An isoleucine on one strand of the target, a DUF4357 domain-containing protein from Micrococcaceae, offered a greasy foothold among polar loops and helices. The binder was a 122-residue nanobody, numbered here sequentially along its chain. All structures and binding outcomes below were computed, and none was checked by experiment.

Target sequence: MNESSPAKGTTYYFRHRSCEMEGRLVGEQMLVAARSSARAAARPGAPETILSRRDRLISDGVAEVLGDRFVLKQDHIFTGPGLAVDLMNGGHVREPLKLWRDADGTSLHDIRTNE

Starting nanobody: QVQLVETGGGLVQAGGSLRLSCAASGNDFIFDVMGWYRQAPGKQRELVAAISSPGDTNYADSVQGRFTISRDNAKNAVYLQMNSLTPEDTAVYFCNAIYVKRGRPYEVYEYWGQGTQVTVSS

Backbone model:
């Protein structure tokens, strides 16, 4: 059965270690808005996979470096909210769903554990 | 009209392997995400694996290291290689695709296949 529907939902914000993202859940994925940004330099010790994936986003024209910022040039869907954090932050963040918050300050972690 | 068609399901012994394929038609755009979900009787549909158009992947913990998702944008297809299968992997497997249509309000469209049965016997 094929289904299609426009996305609706709560906007979530992630602001941590100079990483500033705005996004919406699409099922298990996180659609992160254009102009979301973080430091251009990845975290010390970042895994090579994160570094190469950031480079791929730049070479594909999805992101760019503007000064000391890594910036999404277009809305981009990540396969999960934690994966979005790893790539945009340039390194792993412990328990990232506790840091994705809606406008009222309620985290994704709290919403999913209360369902 | 977009159609997703799964193939490759069937009966396999525990410890065996299967490869699922999903071919999409009716779209003139590249899907932003393609993936596989599964549903066993009496359980909720759960994500198995997803892959974005540039190749970023996400796997359920229960399949990490055993299953590999891949996609071929030229063939408009997504694949799931399933190794080291156990009876707990028995389910109907559904192909899924997501398209983000950019615009002043952007729109997100989600598409599903009909499902293919995978049965793992002990």
């Amino acid at each position: 059965m094929n289904e299609s529907s426009p996305a609706k939902g709560t906007t979530y914000y992630f602001r941590h270690r100079s990483c500033e993202m705005e996004g919406r859940l699409v099922g298990e994925q996180m659609l992160v808005a254009a102009r979301s940004s973080a430091r251009a330099a990845a975290r010390p010790g970042a895994p090579e996979t994160i570094l190469s994936r950031r480079d791929r986003l730049i070479s594909d024209g999805v992101a760019e470096v503007l000064g000391d910022r890594f910036v999404l040039k277009q809305d981009h869907i990540f396969t999960g909210p934690g994966l979005a954090v790893d790539l945009m932050n340039g390194g792993h963040v412990r328990e990232p769903l506790k840091l994705w918050r809606d406008a009222d300050g309620t985290s994704l972690h709290d919403i999913r554990t209360n369902e | 009209q977009v159609q997703l068609v799964e193939t490759g399901g069937g009966l396999v012994q525990a410890g065996g392997s299967l490869r699922l394929s999903c071919a999409a038609s009716g779209n003139d755009f590249i899907f932003d995400v393609m993936g596989w979900y599964r549903q066993a009787p009496g359980k909720q549909r759960e994500l198995v694996a997803a892959i974005s158009s540039p190749g970023d992947t996400n796997y359920a913990d229960s399949v990490q290291g055993r299953f590999t998702i891949s996609r071929d944008n030229a063939k408009n297809a997504v694949y799931l290689q399933m190794n080291s299968l156990t009876p707990e992997d028995t389910a109907v497997y559904f192909c899924n695709a997501i398209y983000v249509k950019r615009g002043r309000p952007y729109e997100v469209y989600e598409y599903w296949g009909q499902g293919t049965q995978v049965t793992v016997s002990s």

At the start, that isoleucine, the target's Ile77, lay against the binder's Asp32 and Val33 in CDR1 and Ile98 and Val100 in CDR3. CDR2 faced the target's Thr79 and Arg53, while the rest of CDR3 extended toward the target's N-terminus. Each step mutated the baseline, meaning the best design so far, and was compared with it.

## Step 1: Val33 to Leu

Our model estimated that Val33 to Leu greatly diminished binding. Valine had rested against the target's Gln29 and Ile77, and the variant had no reliable pose. Leucine is also hydrophobic but branches farther from the backbone, so shape may have been the problem.

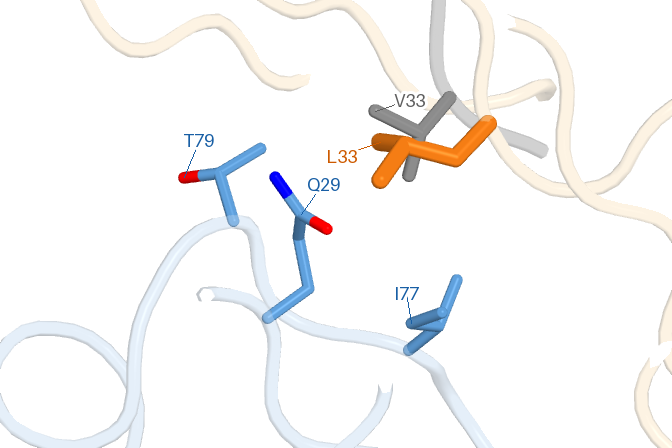
Val33 to Leu near Gln29, Ile77 and Thr79, with the old side chain gray, the new one orange and the target's residues blue. Dashes in these pictures mark polar contacts in a single prediction; the text goes by what most predictions agree on, which may be fewer bonds.

## Step 2: Ser52 to Trp

For Ser52 to Trp, in CDR2, predicted binding worsened sharply. Serine had only grazed the target's Thr79, and no convincing complex emerged with tryptophan. A light contact need not mean there is room for a large ring.

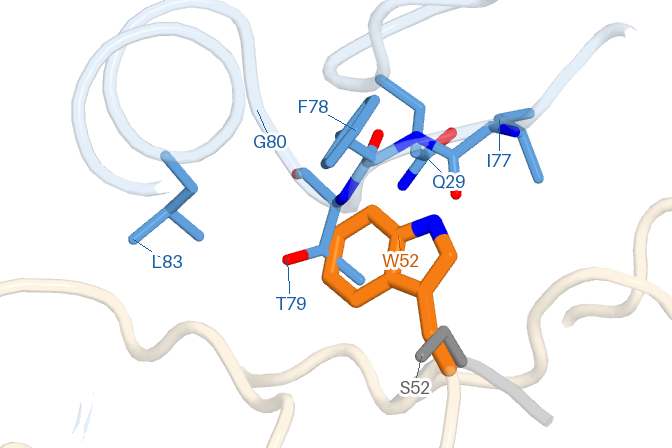
Ser52 to Trp, overlaid on the earlier pose, near the target's Ile77, Thr79 and Leu83.

## Step 3: Ser52 to Arg

With Ser52 to Arg, the binder likely ranked far below the baseline. Serine's faint touch on the target's Thr79 again gave way to an uncertain pose. Arginine and tryptophan differ in chemistry but share bulk, which suggested a cramped position.

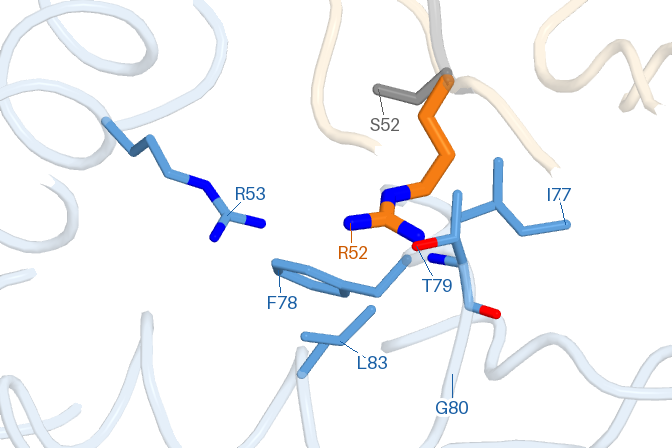
Ser52 to Arg, overlaid on the earlier pose, near the target's Arg53, Ile77 and Thr79.

## Step 4: Asn58 to Leu

The model estimated that Asn58 to Leu weakened binding severely. This CDR2 asparagine had leaned on the target's Thr79 and hydrogen-bonded to its backbone. Leucine is similar in size but cannot make that bond, which may explain why it could not be docked with confidence.

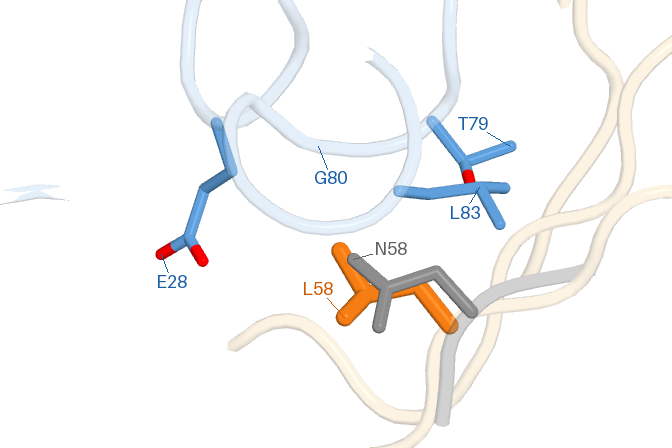
Asn58 to Leu beside the target's Thr79, Gly80 and Leu83.

## Step 5: Arg102 to Ser

After Arg102 to Ser, predicted binding held. The CDR3 arginine had hydrogen-bonded to the backbone of the target's Asp75, whereas serine made no lasting contact. That bond appeared dispensable, and the baseline kept arginine.

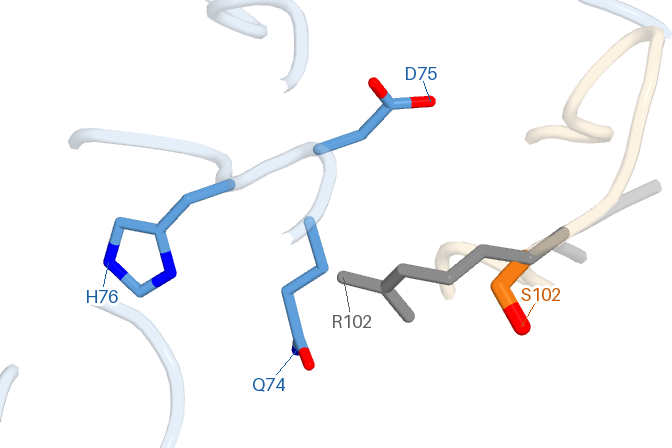
Arg102 to Ser near the target's Gln74, Asp75 and His76.

## Step 6: Ser52 to Thr and Tyr111 to Ala

With Ser52 to Thr and Tyr111 to Ala, the binder likely fell below the baseline. Threonine added a methyl group near the target's Thr79, and alanine removed a CDR3 ring that had lain against the target's Ser4. The pose became uncertain, and either mutation could have been responsible.

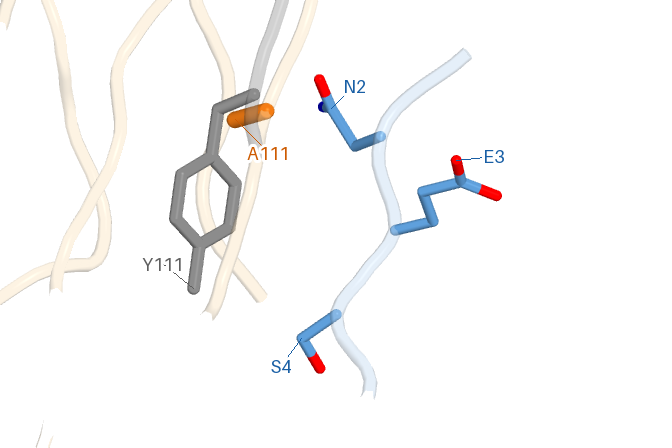
Tyr111 to Ala beside the target's Asn2, Glu3 and Ser4.

## Step 7: Asp56 to Tyr

By the model's estimate, Asp56 to Tyr cut binding drastically. The CDR2 aspartate had formed a salt bridge with Arg53 on a target helix. Tyrosine removed the charge and added bulk, and either could account for the lack of a dependable pose.

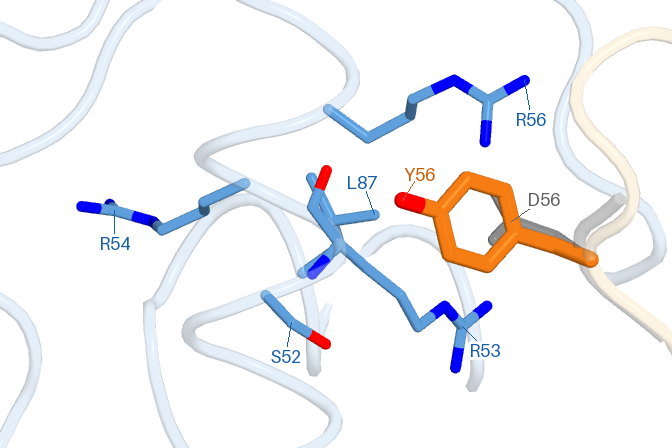
Asp56 to Tyr, overlaid on the earlier pose, near the target's Arg53 and Arg56.

## Step 8: Val33 to Ile and Ser52 to Asp

For Val33 to Ile with Ser52 to Asp, predicted binding improved, and this became the baseline. Ile33 kept valine's contacts with the target's Gln29 and Ile77 and also reached Thr79, against which Asp52 now settled. Isoleucine retains valine's branching near the backbone and aspartate is compact, so both plausibly filled space without crowding, though neither was tested alone.

Elsewhere, the binder's Tyr37 and Glu110 gained contact with the target's Glu28 and Val26, respectively. The binder's Tyr106 lost its hydrogen bond to the target's Arg24 and its contact with Leu31.

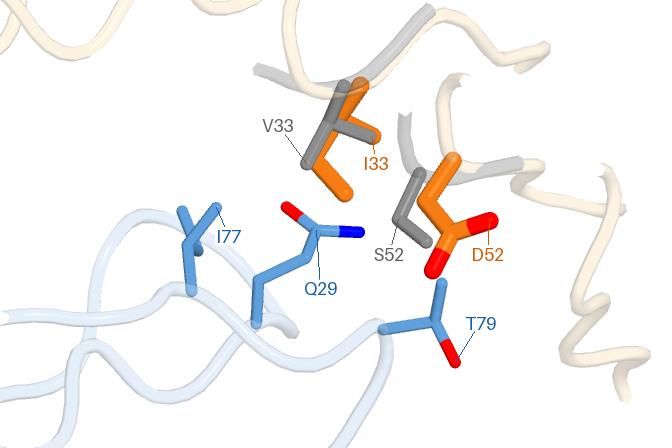
Val33 to Ile and Ser52 to Asp against the target's Gln29, Ile77 and Thr79.

## Step 9: Ile33 to Gln and Tyr106 to Leu

Carrying Ile33 to Gln and Tyr106 to Leu, the binder likely ranked well beneath the baseline. Glutamine put a polar group where isoleucine had met the target's Ile77, and leucine replaced a CDR3 ring resting on the target's Asp75. No trustworthy pose resulted, and the two effects could not be separated.

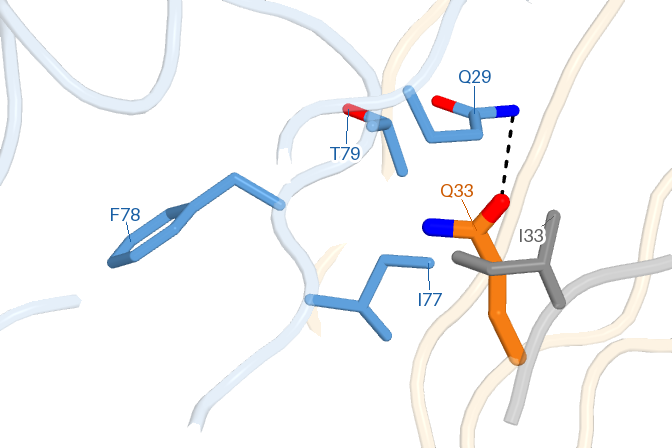
Ile33 to Gln near the target's Gln29, Ile77 and Thr79.

## Step 10: Ile33 to Arg and Arg102 to Asn

Our model estimated that Ile33 to Arg with Arg102 to Asn greatly reduced binding. The variant could not be placed reliably. Arg102 had only brushed the target's Gln74 and had earlier tolerated serine, so suspicion fell, without proof, on the long, charged Arg33 beside the target's Ile77.

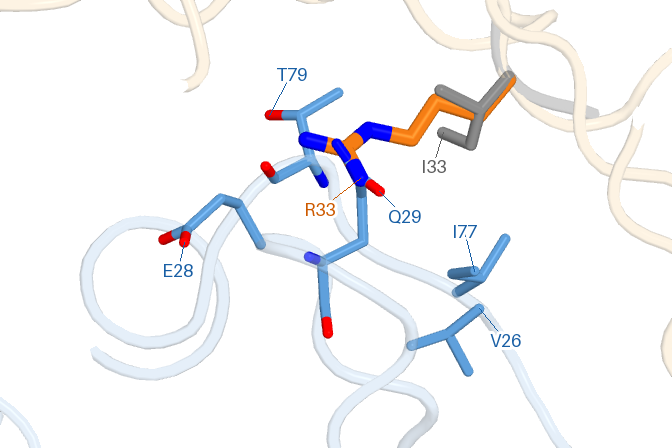
Ile33 to Arg, overlaid on the earlier pose, near the target's Gln29, Ile77 and Thr79.

## Step 11: Glu107 to Asp

Following Glu107 to Asp, in CDR3, computed binding stayed about level. Both acids touched the target's Pro6, so shortening the side chain preserved contact and charge. The mutation was not kept.

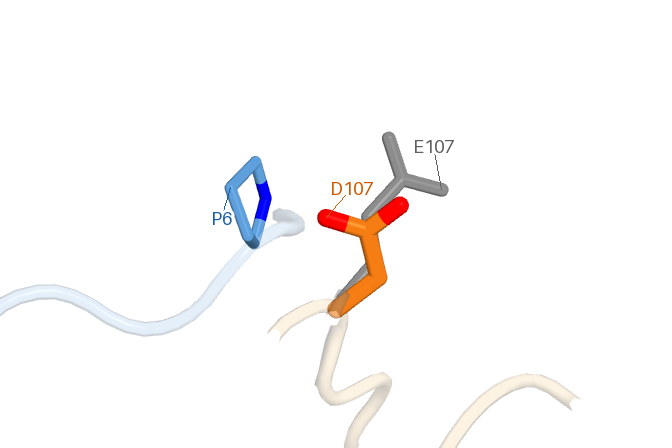
Glu107 to Asp beside the target's Pro6.

## Step 12: Tyr106 to Ser

With Tyr106 to Ser, the binder likely rose above the baseline, and it took over that role. Tyrosine had simply lain against the target's Asp75, while serine kept the contact and added a hydrogen bond. A small polar side chain seemed to suit this acidic loop better than a ring.

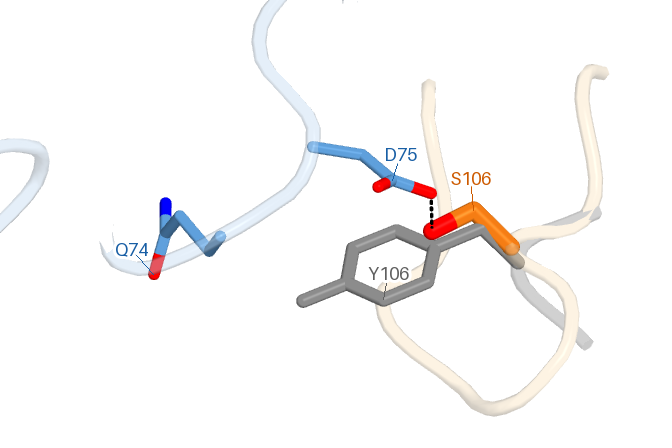
Tyr106 to Ser beside the target's Gln74 and Asp75.

## Step 13: Pro54 to Asp and Glu107 to Arg

The model estimated that Pro54 to Asp with Glu107 to Arg left binding essentially unchanged. In CDR2, Asp54 added a salt bridge to proline's contact with the target's Arg56, but sat near the like charge of the target's Asp60. Neither residue at binder position 107 engaged the target steadily. The binder's Tyr109 lost touch with the target's Ser4, and its Glu110 lost a backbone hydrogen bond to the target's Glu3. The baseline stood.

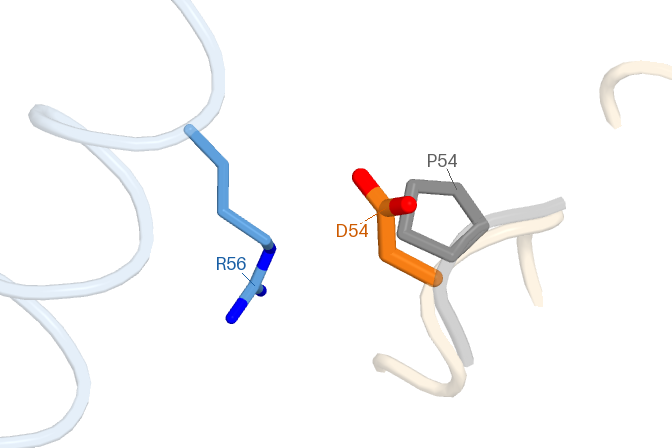
Pro54 to Asp beside the target's Arg56.

## Step 14: Asp32 to Ser and Ser106 to Arg

For Asp32 to Ser with Ser106 to Arg, predicted binding dropped steeply. Arg106 traded serine's hydrogen bond for a salt bridge with the target's Asp75 and made a backbone hydrogen bond to the target's Ala7. However, Ser32 scarcely reached the target's Ile77, and the binder's Ile98 and Glu110 parted from the target's Gln29 and Val26, respectively. Looser packing on the strands may have outweighed the new bonds, though neither mutation could be singled out.

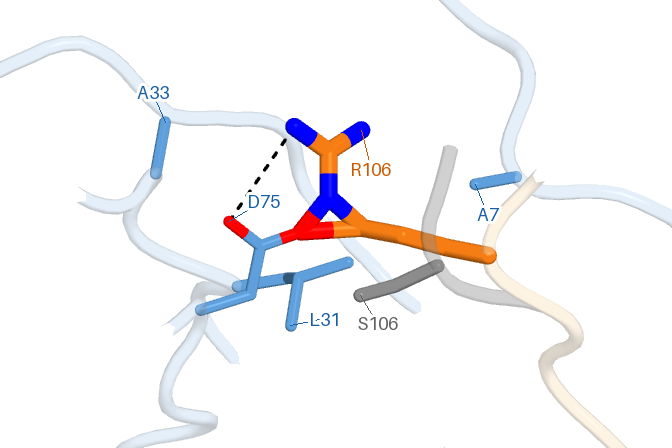
Ser106 to Arg near the target's Ala7, Leu31 and Asp75.

## Step 15: Tyr109 to His

With Tyr109 to His, in CDR3, the binder likely ranked alongside the baseline. The smaller ring kept the target's Ser4 but lost Ser5, while the binder's Trp112 gained a backbone hydrogen bond to the target's Met1. Either ring seemed acceptable, and tyrosine stayed.

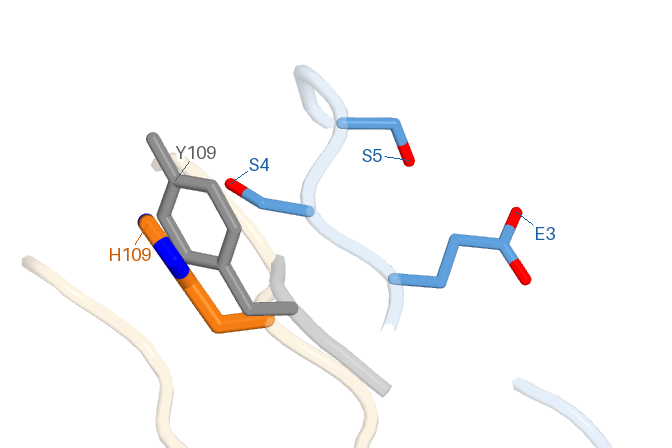
Tyr109 to His near the target's Glu3, Ser4 and Ser5.

## Step 16: Asp32 to Tyr and Asn58 to His

Our model estimated that Asp32 to Tyr with Asn58 to His badly impaired binding. Asp32 had contacted the target's Ile77, while Asn58 had bonded to the backbone of the target's Thr79 and touched Leu83. No credible pose remained, and either new ring might have crowded the interface.

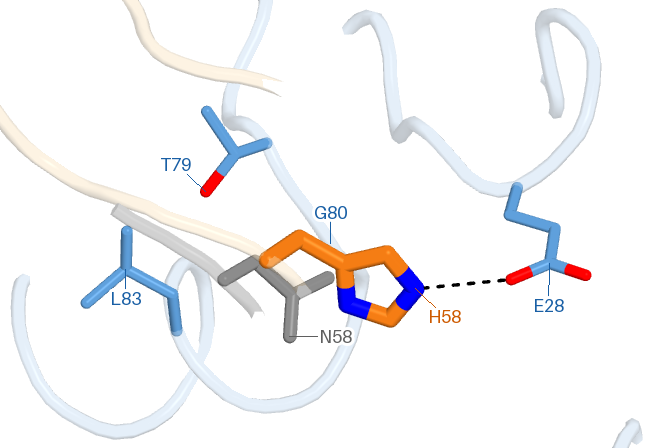
Asn58 to His near the target's Thr79, Gly80 and Leu83.

## Step 17: Val100 to Phe and Glu110 to Leu

After Val100 to Phe and Glu110 to Leu, predicted binding worsened. Phe100 kept the target's Leu31 but exchanged Ile77 for Asp75. Leu110 preserved the backbone bond to the target's Glu3 and the contact with Val26, while removing a like-charge pairing with Glu3. The binder's Ser106 and Val108 lost the target's Asp75 and Ala7, respectively. The larger ring may have displaced CDR3, but it was never tested alone.

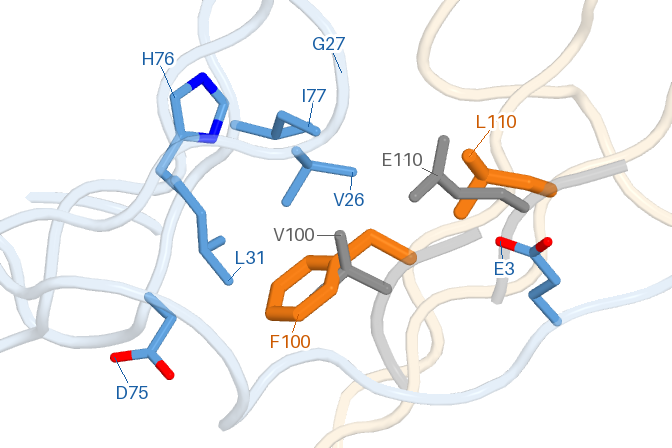
Val100 to Phe and Glu110 to Leu near the target's Glu3, Val26, Leu31, Asp75 and Ile77.

## Step 18: Pro54 to Asp

With Pro54 to Asp alone, the binder likely stood level with the baseline, so proline stayed. Where proline had touched the target's Arg56, aspartate formed salt bridges with both Arg53 and Arg56. Repulsion from the target's Asp60, and the binder's Ile98 leaving the target's Gln29, may have offset them.

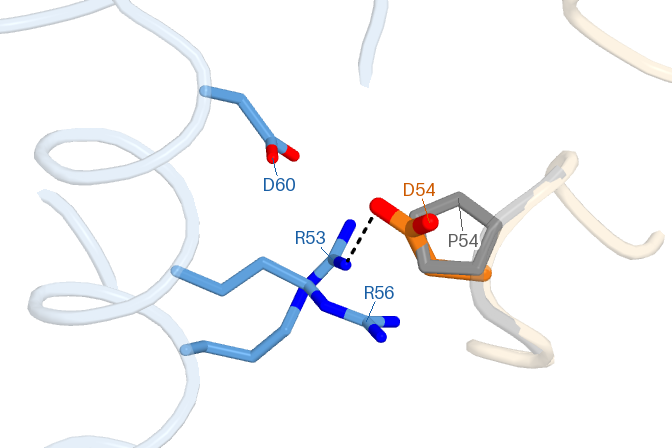
Pro54 to Asp among the target's Arg53, Arg56 and Asp60.

## Step 19: Pro54 to Lys and Ser106 to Asp

The model estimated that Pro54 to Lys with Ser106 to Asp made little difference to binding. Lys54 still touched the target's Arg56 and paired with its Asp60, and the binder's Asp56 gained a salt bridge to Arg56. Meanwhile, Asp106 replaced the hydrogen bond to the target's Asp75 with a like-charge encounter, and the binder's Val100 lost the target's Leu31. Gains and losses may have cancelled, and neither mutation was kept.

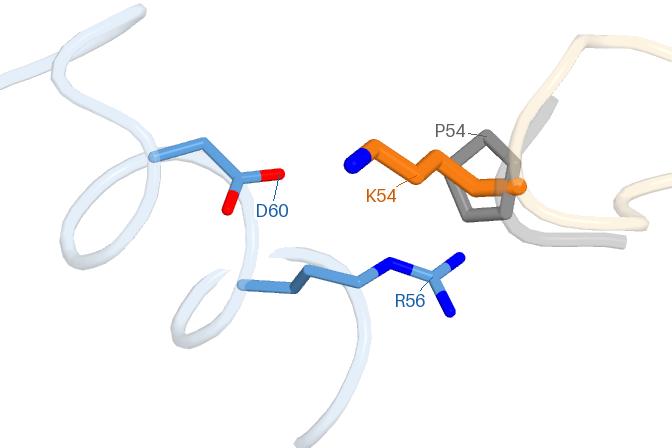
Pro54 to Lys near the target's Arg56 and Asp60.

## What the predictions favored

The best design came from step 12 and carried Val33 to Ile, Ser52 to Asp and Tyr106 to Ser. Its interface was modelled with confidence, and its predicted binding was far better than the starting nanobody's.

Final nanobody: QVQLVETGGGLVQAGGSLRLSCAASGNDFIFDIMGWYRQAPGKQRELVAAIDSPGDTNYADSVQGRFTISRDNAKNAVYLQMNSLTPEDTAVYFCNAIYVKRGRPSEVYEYWGQGTQVTVSS

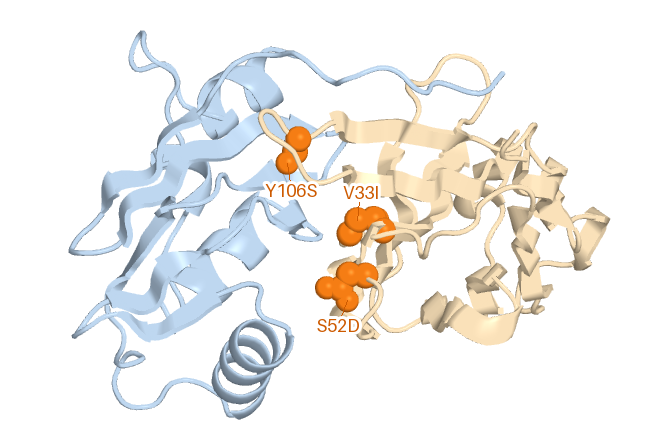
The final complex, with the target pale blue, the binder pale orange and the side chains that differ from the start as orange spheres.

The predictions favored compact, branched hydrophobic residues, the binder's Ile33, Ile98 and Val100, over the target's strand patch of Val26, Gln29, Leu31 and Ile77, with the binder's Asp32 alongside. In CDR2, they favored a small residue such as Asp52 and the hydrogen-bonding Asn58 at the target's Thr79, and the acidic Asp56 opposite the target's Arg53. The small, polar Ser106 suited the target's Asp75. Binder positions 54, 102, 107 and 109 tolerated change.

The predictions argued against bulk at binder position 52, leucine at 33 or 58, and tyrosine at 56. Paired mutations also cast doubt on polar residues at 33, a ring at 100, and replacing Asp32. Added salt bridges brought no clear predicted gain, so the models favored preserving a close fit around the target's Ile77 and Thr79 over adding charge pairs nearby.